# Varying a nanobody against thioredoxin

The target was thioredoxin: MVTLYTTPTCGTCKVAERRLDDAGIDFEKVDLTLNPVILEEIRERLGVAPGQKLQLPILGFEGELHTIVALRDIIRTAVG

The starting nanobody, numbered sequentially along its chain, was: QVQLQESGGGLVQAGGSLRLSCTTSGFTFSTSVASWFRQAPGEEREFVGAISSSGSYTDYADSVKGRFTISRDNAKNTFYLQMNSLKTEDTAVYYCAALDLKTSLRGPEYKYWGQGTQVTVSS

Here is the predicted structure of the unmutated complex.
Amino acid sequence: MVTLYTTPTCGTCKVAERRLDDAGIDFEKVDLTLNPVILEEIRERLGVAPGQKLQLPILGFEGELHTIVALRDIIRTAVG
Amino acid sequence: QVQLQESGGGLVQAGGSLRLSCTTSGFTFSTSVASWFRQAPGEEREFVGAISSSGSYTDYADSVKGRFTISRDNAKNTFYLQMNSLKTEDTAVYYCAALDLKTSLRGPEYKYWGQGTQVTVSS
């Protein structure tokens, strides 16, 4: 299971969704604009300082949080 | 196994206060987001508030802002809802919930839920 932490206006997030769909990987989306406590939890776990931008999307996979740079590796692992 | 148990509910006069507790076990509470929800008869369960795992960030529904406060004690695996200036419209079953970062955004899809405690506010 992959969890995708997004916002409605995130273009990179839409690209990631398309790649997960194309790979046949089930995923669940989390809208961070509706979940400010989850956003702050992610920032704390990733060590993103106040004032630093959190680059989206963030991916939850196998109990860990990842940035977009891990998308290819996550897809490879999830597909087998 | 995972357990969340609410306590502290009861009958209170409008304008009064109550403090709810949620004791947790069977999972790593100190790294979980914790939340309170409530459900009045005939209504959908609604978000009341949430607190980050460290306790550093909280958020509240507009209907309770300024009256309700969430806090947590990670050493005791417990979090709280302090309800002040209670109104009759606060009458509901209050549920505690906890989630990891893979949980859904839509309230009732929190991963771990308590069984609920009744709060009744009389005029």

All structures and binding outcomes here were predicted by computer, with no affinity measurements behind them.

## A50->W and D59->M

In the nanobody's CDR2 loop, A50 rested against the target's V37, and D59 against its P36. Replacing both was predicted to diminish binding, so the starting design remained the parent, the best design so far and the basis of the next mutant. No reliable bound pose emerged, possibly because tryptophan needed far more room than alanine.

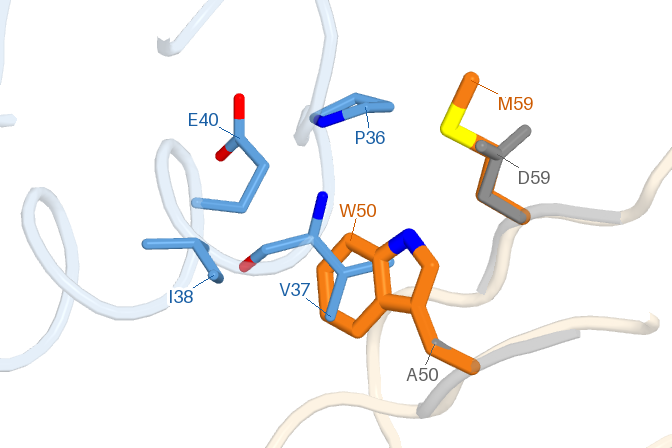
A50->W and D59->M overlaid on the parent's pose, with old side chains gray, new ones orange and target residues P36, V37, I38 and E40 blue. The close-ups each come from a single predicted structure, whose polar contacts are dashed; only those that persist from model to model count as bonds in the text.

## S104->F

S104, in CDR3, had no consistent contact with the target. Phenylalanine left predicted binding essentially unchanged and was not kept. Its ring did settle against the target's T3, but that contact apparently added little.

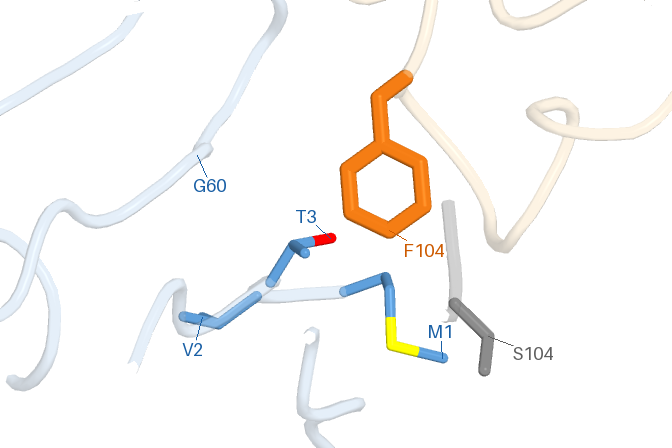
S104->F near target residues M1, V2, T3 and G60, with the parent overlaid on the mutant's pose.

## V33->Q and L101->R

V33 in CDR1 lay against the target's V37 and E41, while L101 in CDR3 met its E41 and R45. This pair was predicted to diminish binding and was dropped. The mutant could not be placed with confidence. Either polar replacement may have spoiled a hydrophobic fit, and arginine could also have repelled the target's R45.

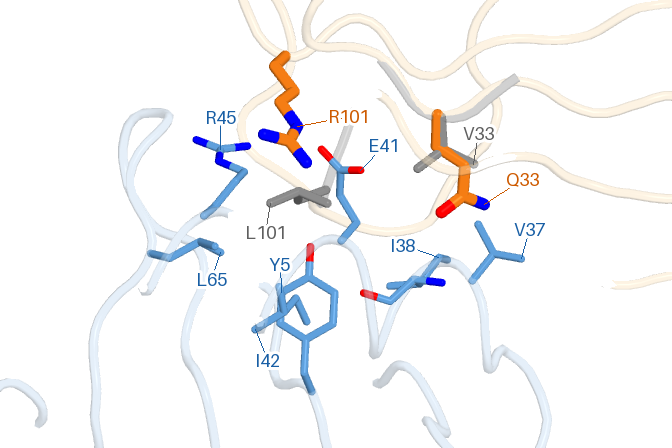
V33->Q and L101->R on the parent's pose, among target residues including V37, E41 and R45.

## S53->V and S54->Y

These CDR2 serines hydrogen-bonded to target glutamates: S53 to E41, through backbone and side chain, and S54 to E44. Predicted binding diminished, and the parent stayed. The new contacts were uncertain, but valine lacks a hydroxyl and tyrosine holds its own much farther out, so neither seemed likely to reproduce serine's bonds.

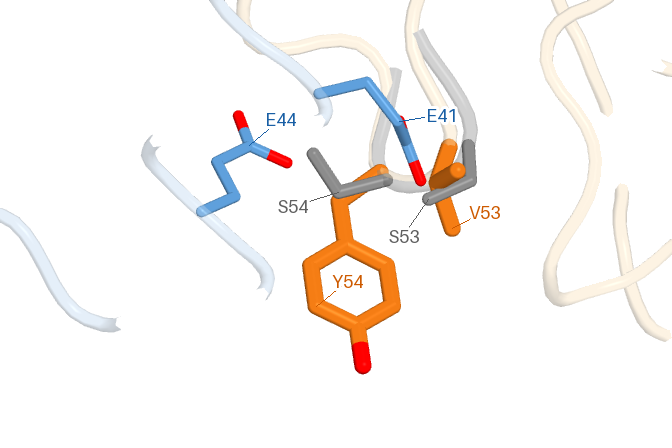
S53->V and S54->Y on the parent's pose, beside the target's E41 and E44.

## T103->R and S104->Q

Neither T103 nor S104 in CDR3 engaged the target steadily. With both replaced, binding was predicted to stay about level, and the parent was retained. R103 found no lasting partner and Q104 only grazed the target's T3 and Y5, suggesting that this stretch contributed little.

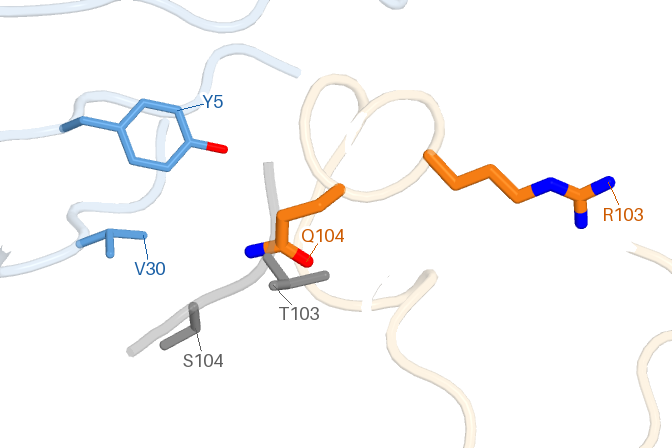
T103->R and S104->Q near the target's Y5 and V30, with the parent overlaid on the mutant's pose.

## Y57->P

Y57 in CDR2 lay across P36, V37 and E40 of a target helix. Proline here was predicted to diminish binding and was discarded. The mutant had no convincing pose, plausibly because proline could not cover the same surface and also constrained the loop's backbone.

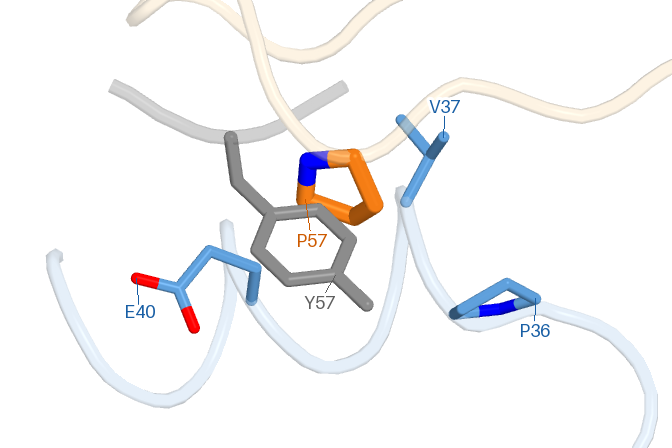
Y57->P beside the target's P36, V37 and E40.

## S52->E and L101->Y

S52 in CDR2 only brushed the target's V37, E41 and E44, whereas L101 leaned on its E41 and R45. Together the replacements diminished predicted binding, and neither was kept. The binding geometry was unresolved. A glutamate beside the target's own glutamates may have been repelled, though the bulky tyrosine could equally have been responsible.

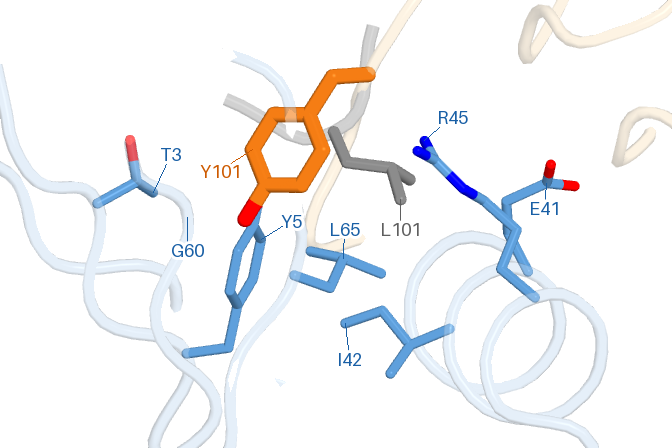
L101->Y on the parent's pose, near target residues including E41, I42 and R45.

## I51->V and S52->Y

Like its CDR2 neighbor S52, I51 made only glancing contact with the target's V37. The prediction for this mutant was diminished binding, leaving the parent in place. No dependable pose was found. Tyrosine may have been too large for position 52, although its effect could not be separated from the valine's.

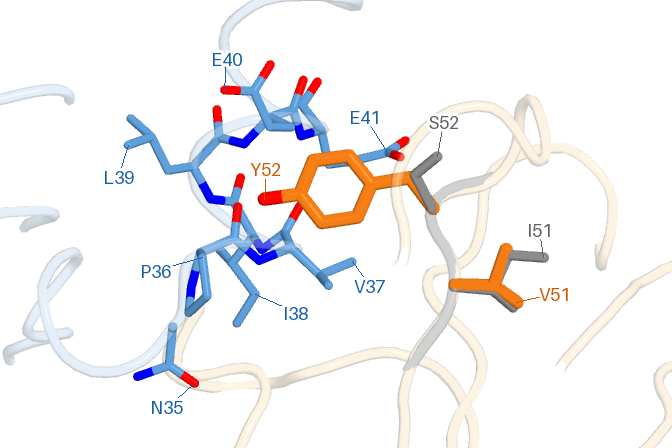
I51->V and S52->Y on the parent's pose, along target residues N35 to E41.

## S53->G and L99->W

S53 hydrogen-bonded to the target's E41, and L99 in CDR3 sat against its I38. The pair was predicted to diminish binding and was set aside. Without a trustworthy pose, both the lost serine hydroxyl and crowding by tryptophan remained possible causes.

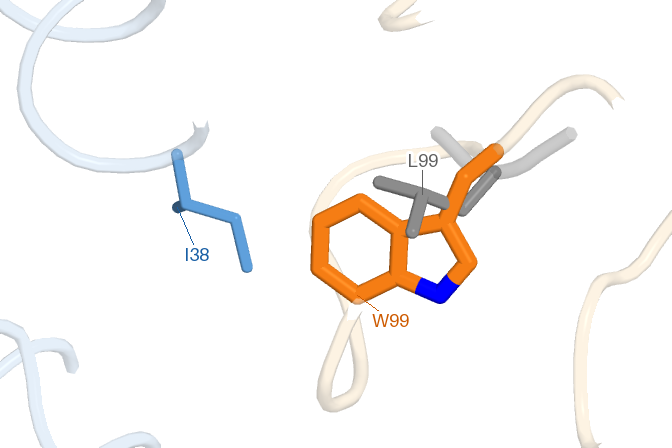
L99->W next to the target's I38.

## L101->H and L105->I

Of these CDR3 leucines, L101 touched the target's E41 and R45, while L105 had no regular partner. Modelled binding diminished, so both stayed. The mutant's placement was uncertain. Every mutant that altered L101 had fared poorly, hinting at a preference for an aliphatic side chain, though each carried a second replacement.

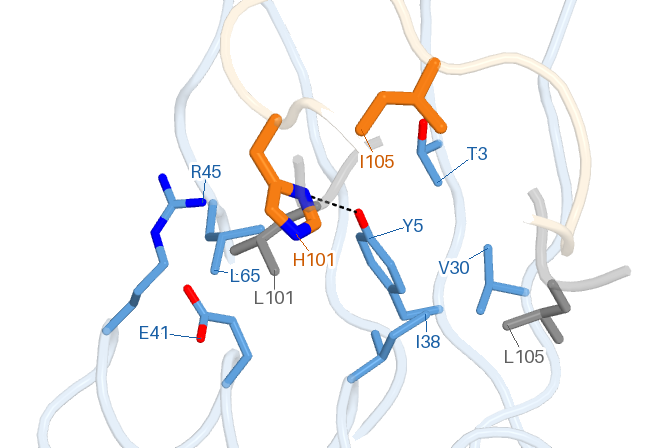
L101->H and L105->I near target residues including I38, E41 and R45.

## S52->M and Y57->W

S52 skimmed the same target helix on which Y57 covered P36, V37 and E40. Enlarging both CDR2 residues was predicted to diminish binding, and the mutant was dropped. It gave no clear pose, perhaps because one or both side chains outgrew the space against the helix.

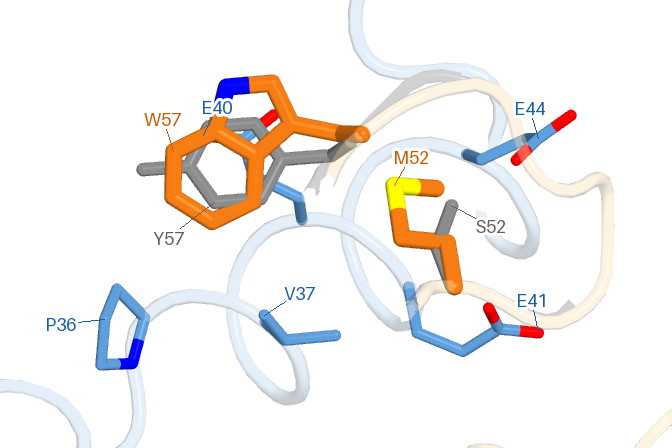
S52->M and Y57->W facing the target's P36, V37, E40, E41 and E44.

## S52->T and T58->P

Both CDR2 residues had only slight contacts: S52 with the target's V37, E41 and E44, and T58 with its V37. This pair was predicted to boost binding greatly, and the mutant became the parent.

T52 now pressed against the target's E40 and E41, P58 still only grazed its V37, and L99 lost its packing against the target's I38. Threonine keeps a hydroxyl and adds just a methyl group, which may have filled a gap too small for glutamate, tyrosine or methionine. Proline may have stiffened the backbone in a useful shape. Neither was tested alone, so the credit belonged to the pair.

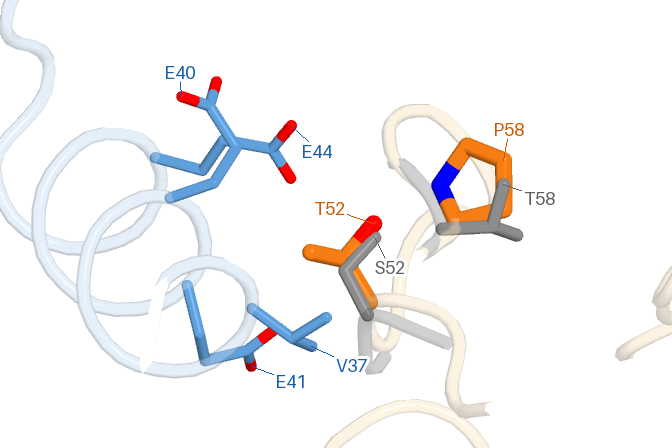
S52->T and T58->P beside the target's V37, E40, E41 and E44.

## Y57->E

In the new parent, Y57 still covered the target's P36, V37 and E40. Glutamate was predicted to diminish binding sharply, so tyrosine stayed. No credible pose remained. As with proline, losing the ring probably cost packing, and a negative charge near the target's E40 may have made matters worse.

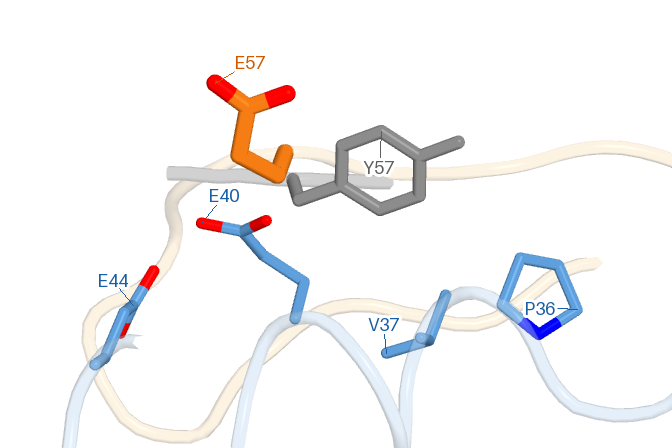
Y57->E near the target's P36, V37, E40 and E44.

## V33->I

V33 in CDR1 sat against the target's V37 and E41. Isoleucine, one carbon larger, was predicted to boost binding and was carried forward. I33 kept those contacts and also reached the target's I38, while the nanobody's K102 gained contact with the target's G63. A slightly longer hydrophobic side chain probably filled the space against the helix better, which polar glutamine would have been less suited to do.

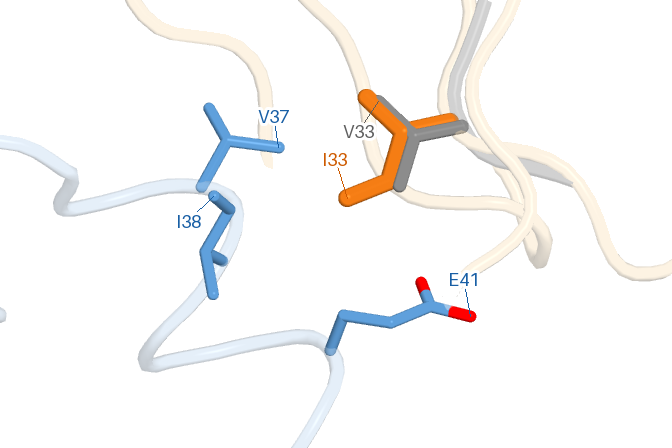
V33->I with the target's V37, I38 and E41.

## S53->R and Y57->K

S53 supplied hydrogen bonding to the target's E41, and Y57 spanned its P36, V37 and E40. Predicted binding diminished steeply, and the parent was retained. The mutant could not be positioned reliably. Positive charges might seem a natural match for this acidic helix, but they apparently could not substitute for the fit of a small hydroxyl and a flat ring.

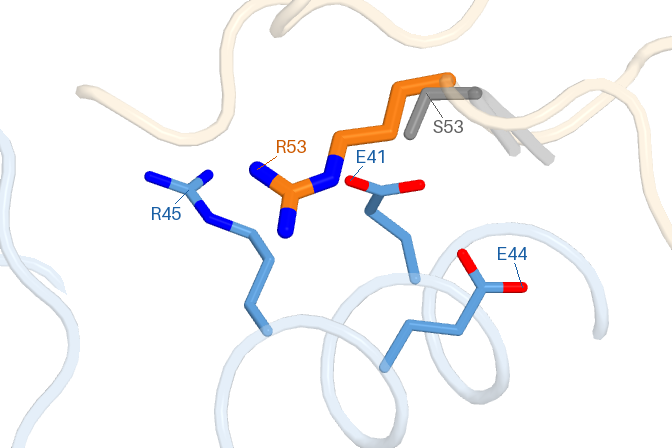
S53->R near the target's E41, E44 and R45.

## S54->G and L99->N

S54 hydrogen-bonded to the target's E44, and in this parent L99 again lay against its I38. The replacements were predicted to diminish binding severely and were not kept. No firm pose was available to explain why, but glycine removed a hydroxyl and asparagine made a hydrophobic position polar, and either could have mattered.

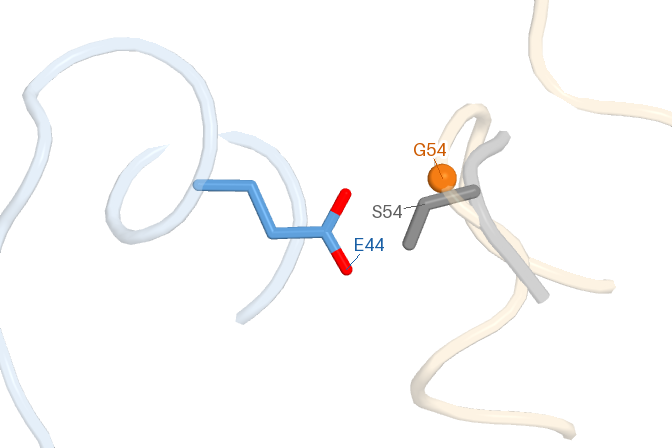
S54->G beside the target's E44.

## L105->P and P108->A

In CDR3, L105 lightly brushed the target's M1, and P108 rested on its V30 and I38. The pair was predicted to boost binding, and both replacements were kept. P105 still only skimmed the target's M1, while A108 held on to V30 but not I38. These contacts did not explain the gain, although relocating a proline may have favored a better loop shape.

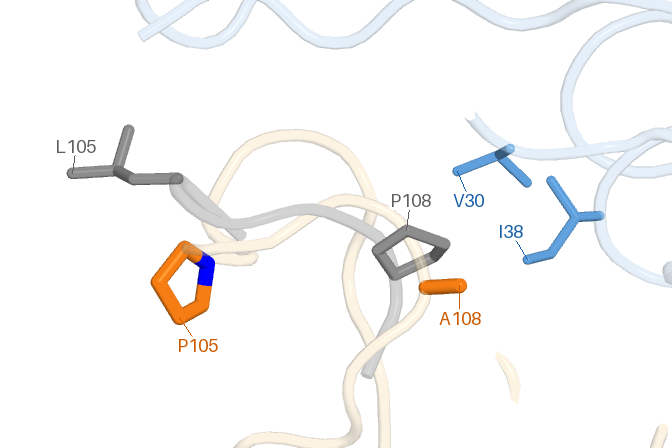
L105->P and P108->A with the target's V30 and I38.

## V33->I, S52->T, T58->P, L105->P and P108->A together

The best design of the series was: QVQLQESGGGLVQAGGSLRLSCTTSGFTFSTSIASWFRQAPGEEREFVGAITSSGSYPDYADSVKGRFTISRDNAKNTFYLQMNSLKTEDTAVYYCAALDLKTSPRGAEYKYWGQGTQVTVSS

Its replacements were predicted to boost binding greatly over the start, though the modelled interface was only moderately certain. In that model the nanobody's D100 formed a salt bridge with the target's R45, which also hydrogen-bonded to the backbone of nanobody residue T31. L101 now nestled against the target's I38, E41 and I42.

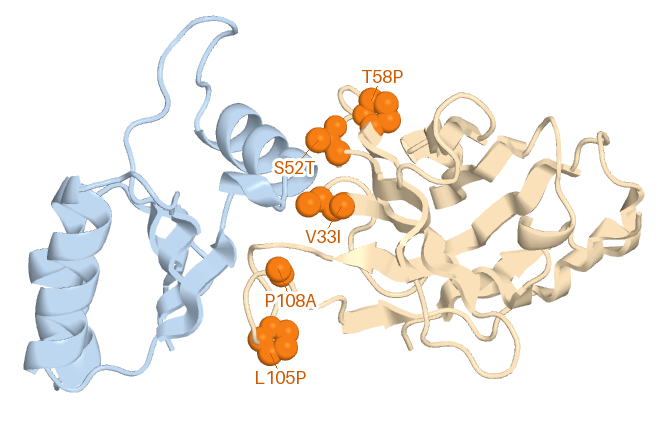
The whole final complex, with thioredoxin pale blue, the nanobody pale orange and side chains that differ from the start as orange spheres.

## What thioredoxin wanted from a binder

The predictions favored a close fit along the target helix from P36 to R45. On the nanobody, that meant aliphatic side chains at 33 and 101, a tyrosine at 57, and serines at 53, 54 and 56 to hydrogen-bond with the target's E41 and E44. Isoleucine outperformed valine at 33, while T52 with P58, and P105 with A108, were favored as pairs. Replacements at 103 and 104 made little difference.

The clearest thing to avoid was losing Y57. Paired replacements also argued against bulky residues at 50 and 52 to 54, removing the hydroxyls at 53 and 54, and exchanging the leucines at 99 and 101. Even against this acidic helix, the predictions favored modest increases in size over added positive charge.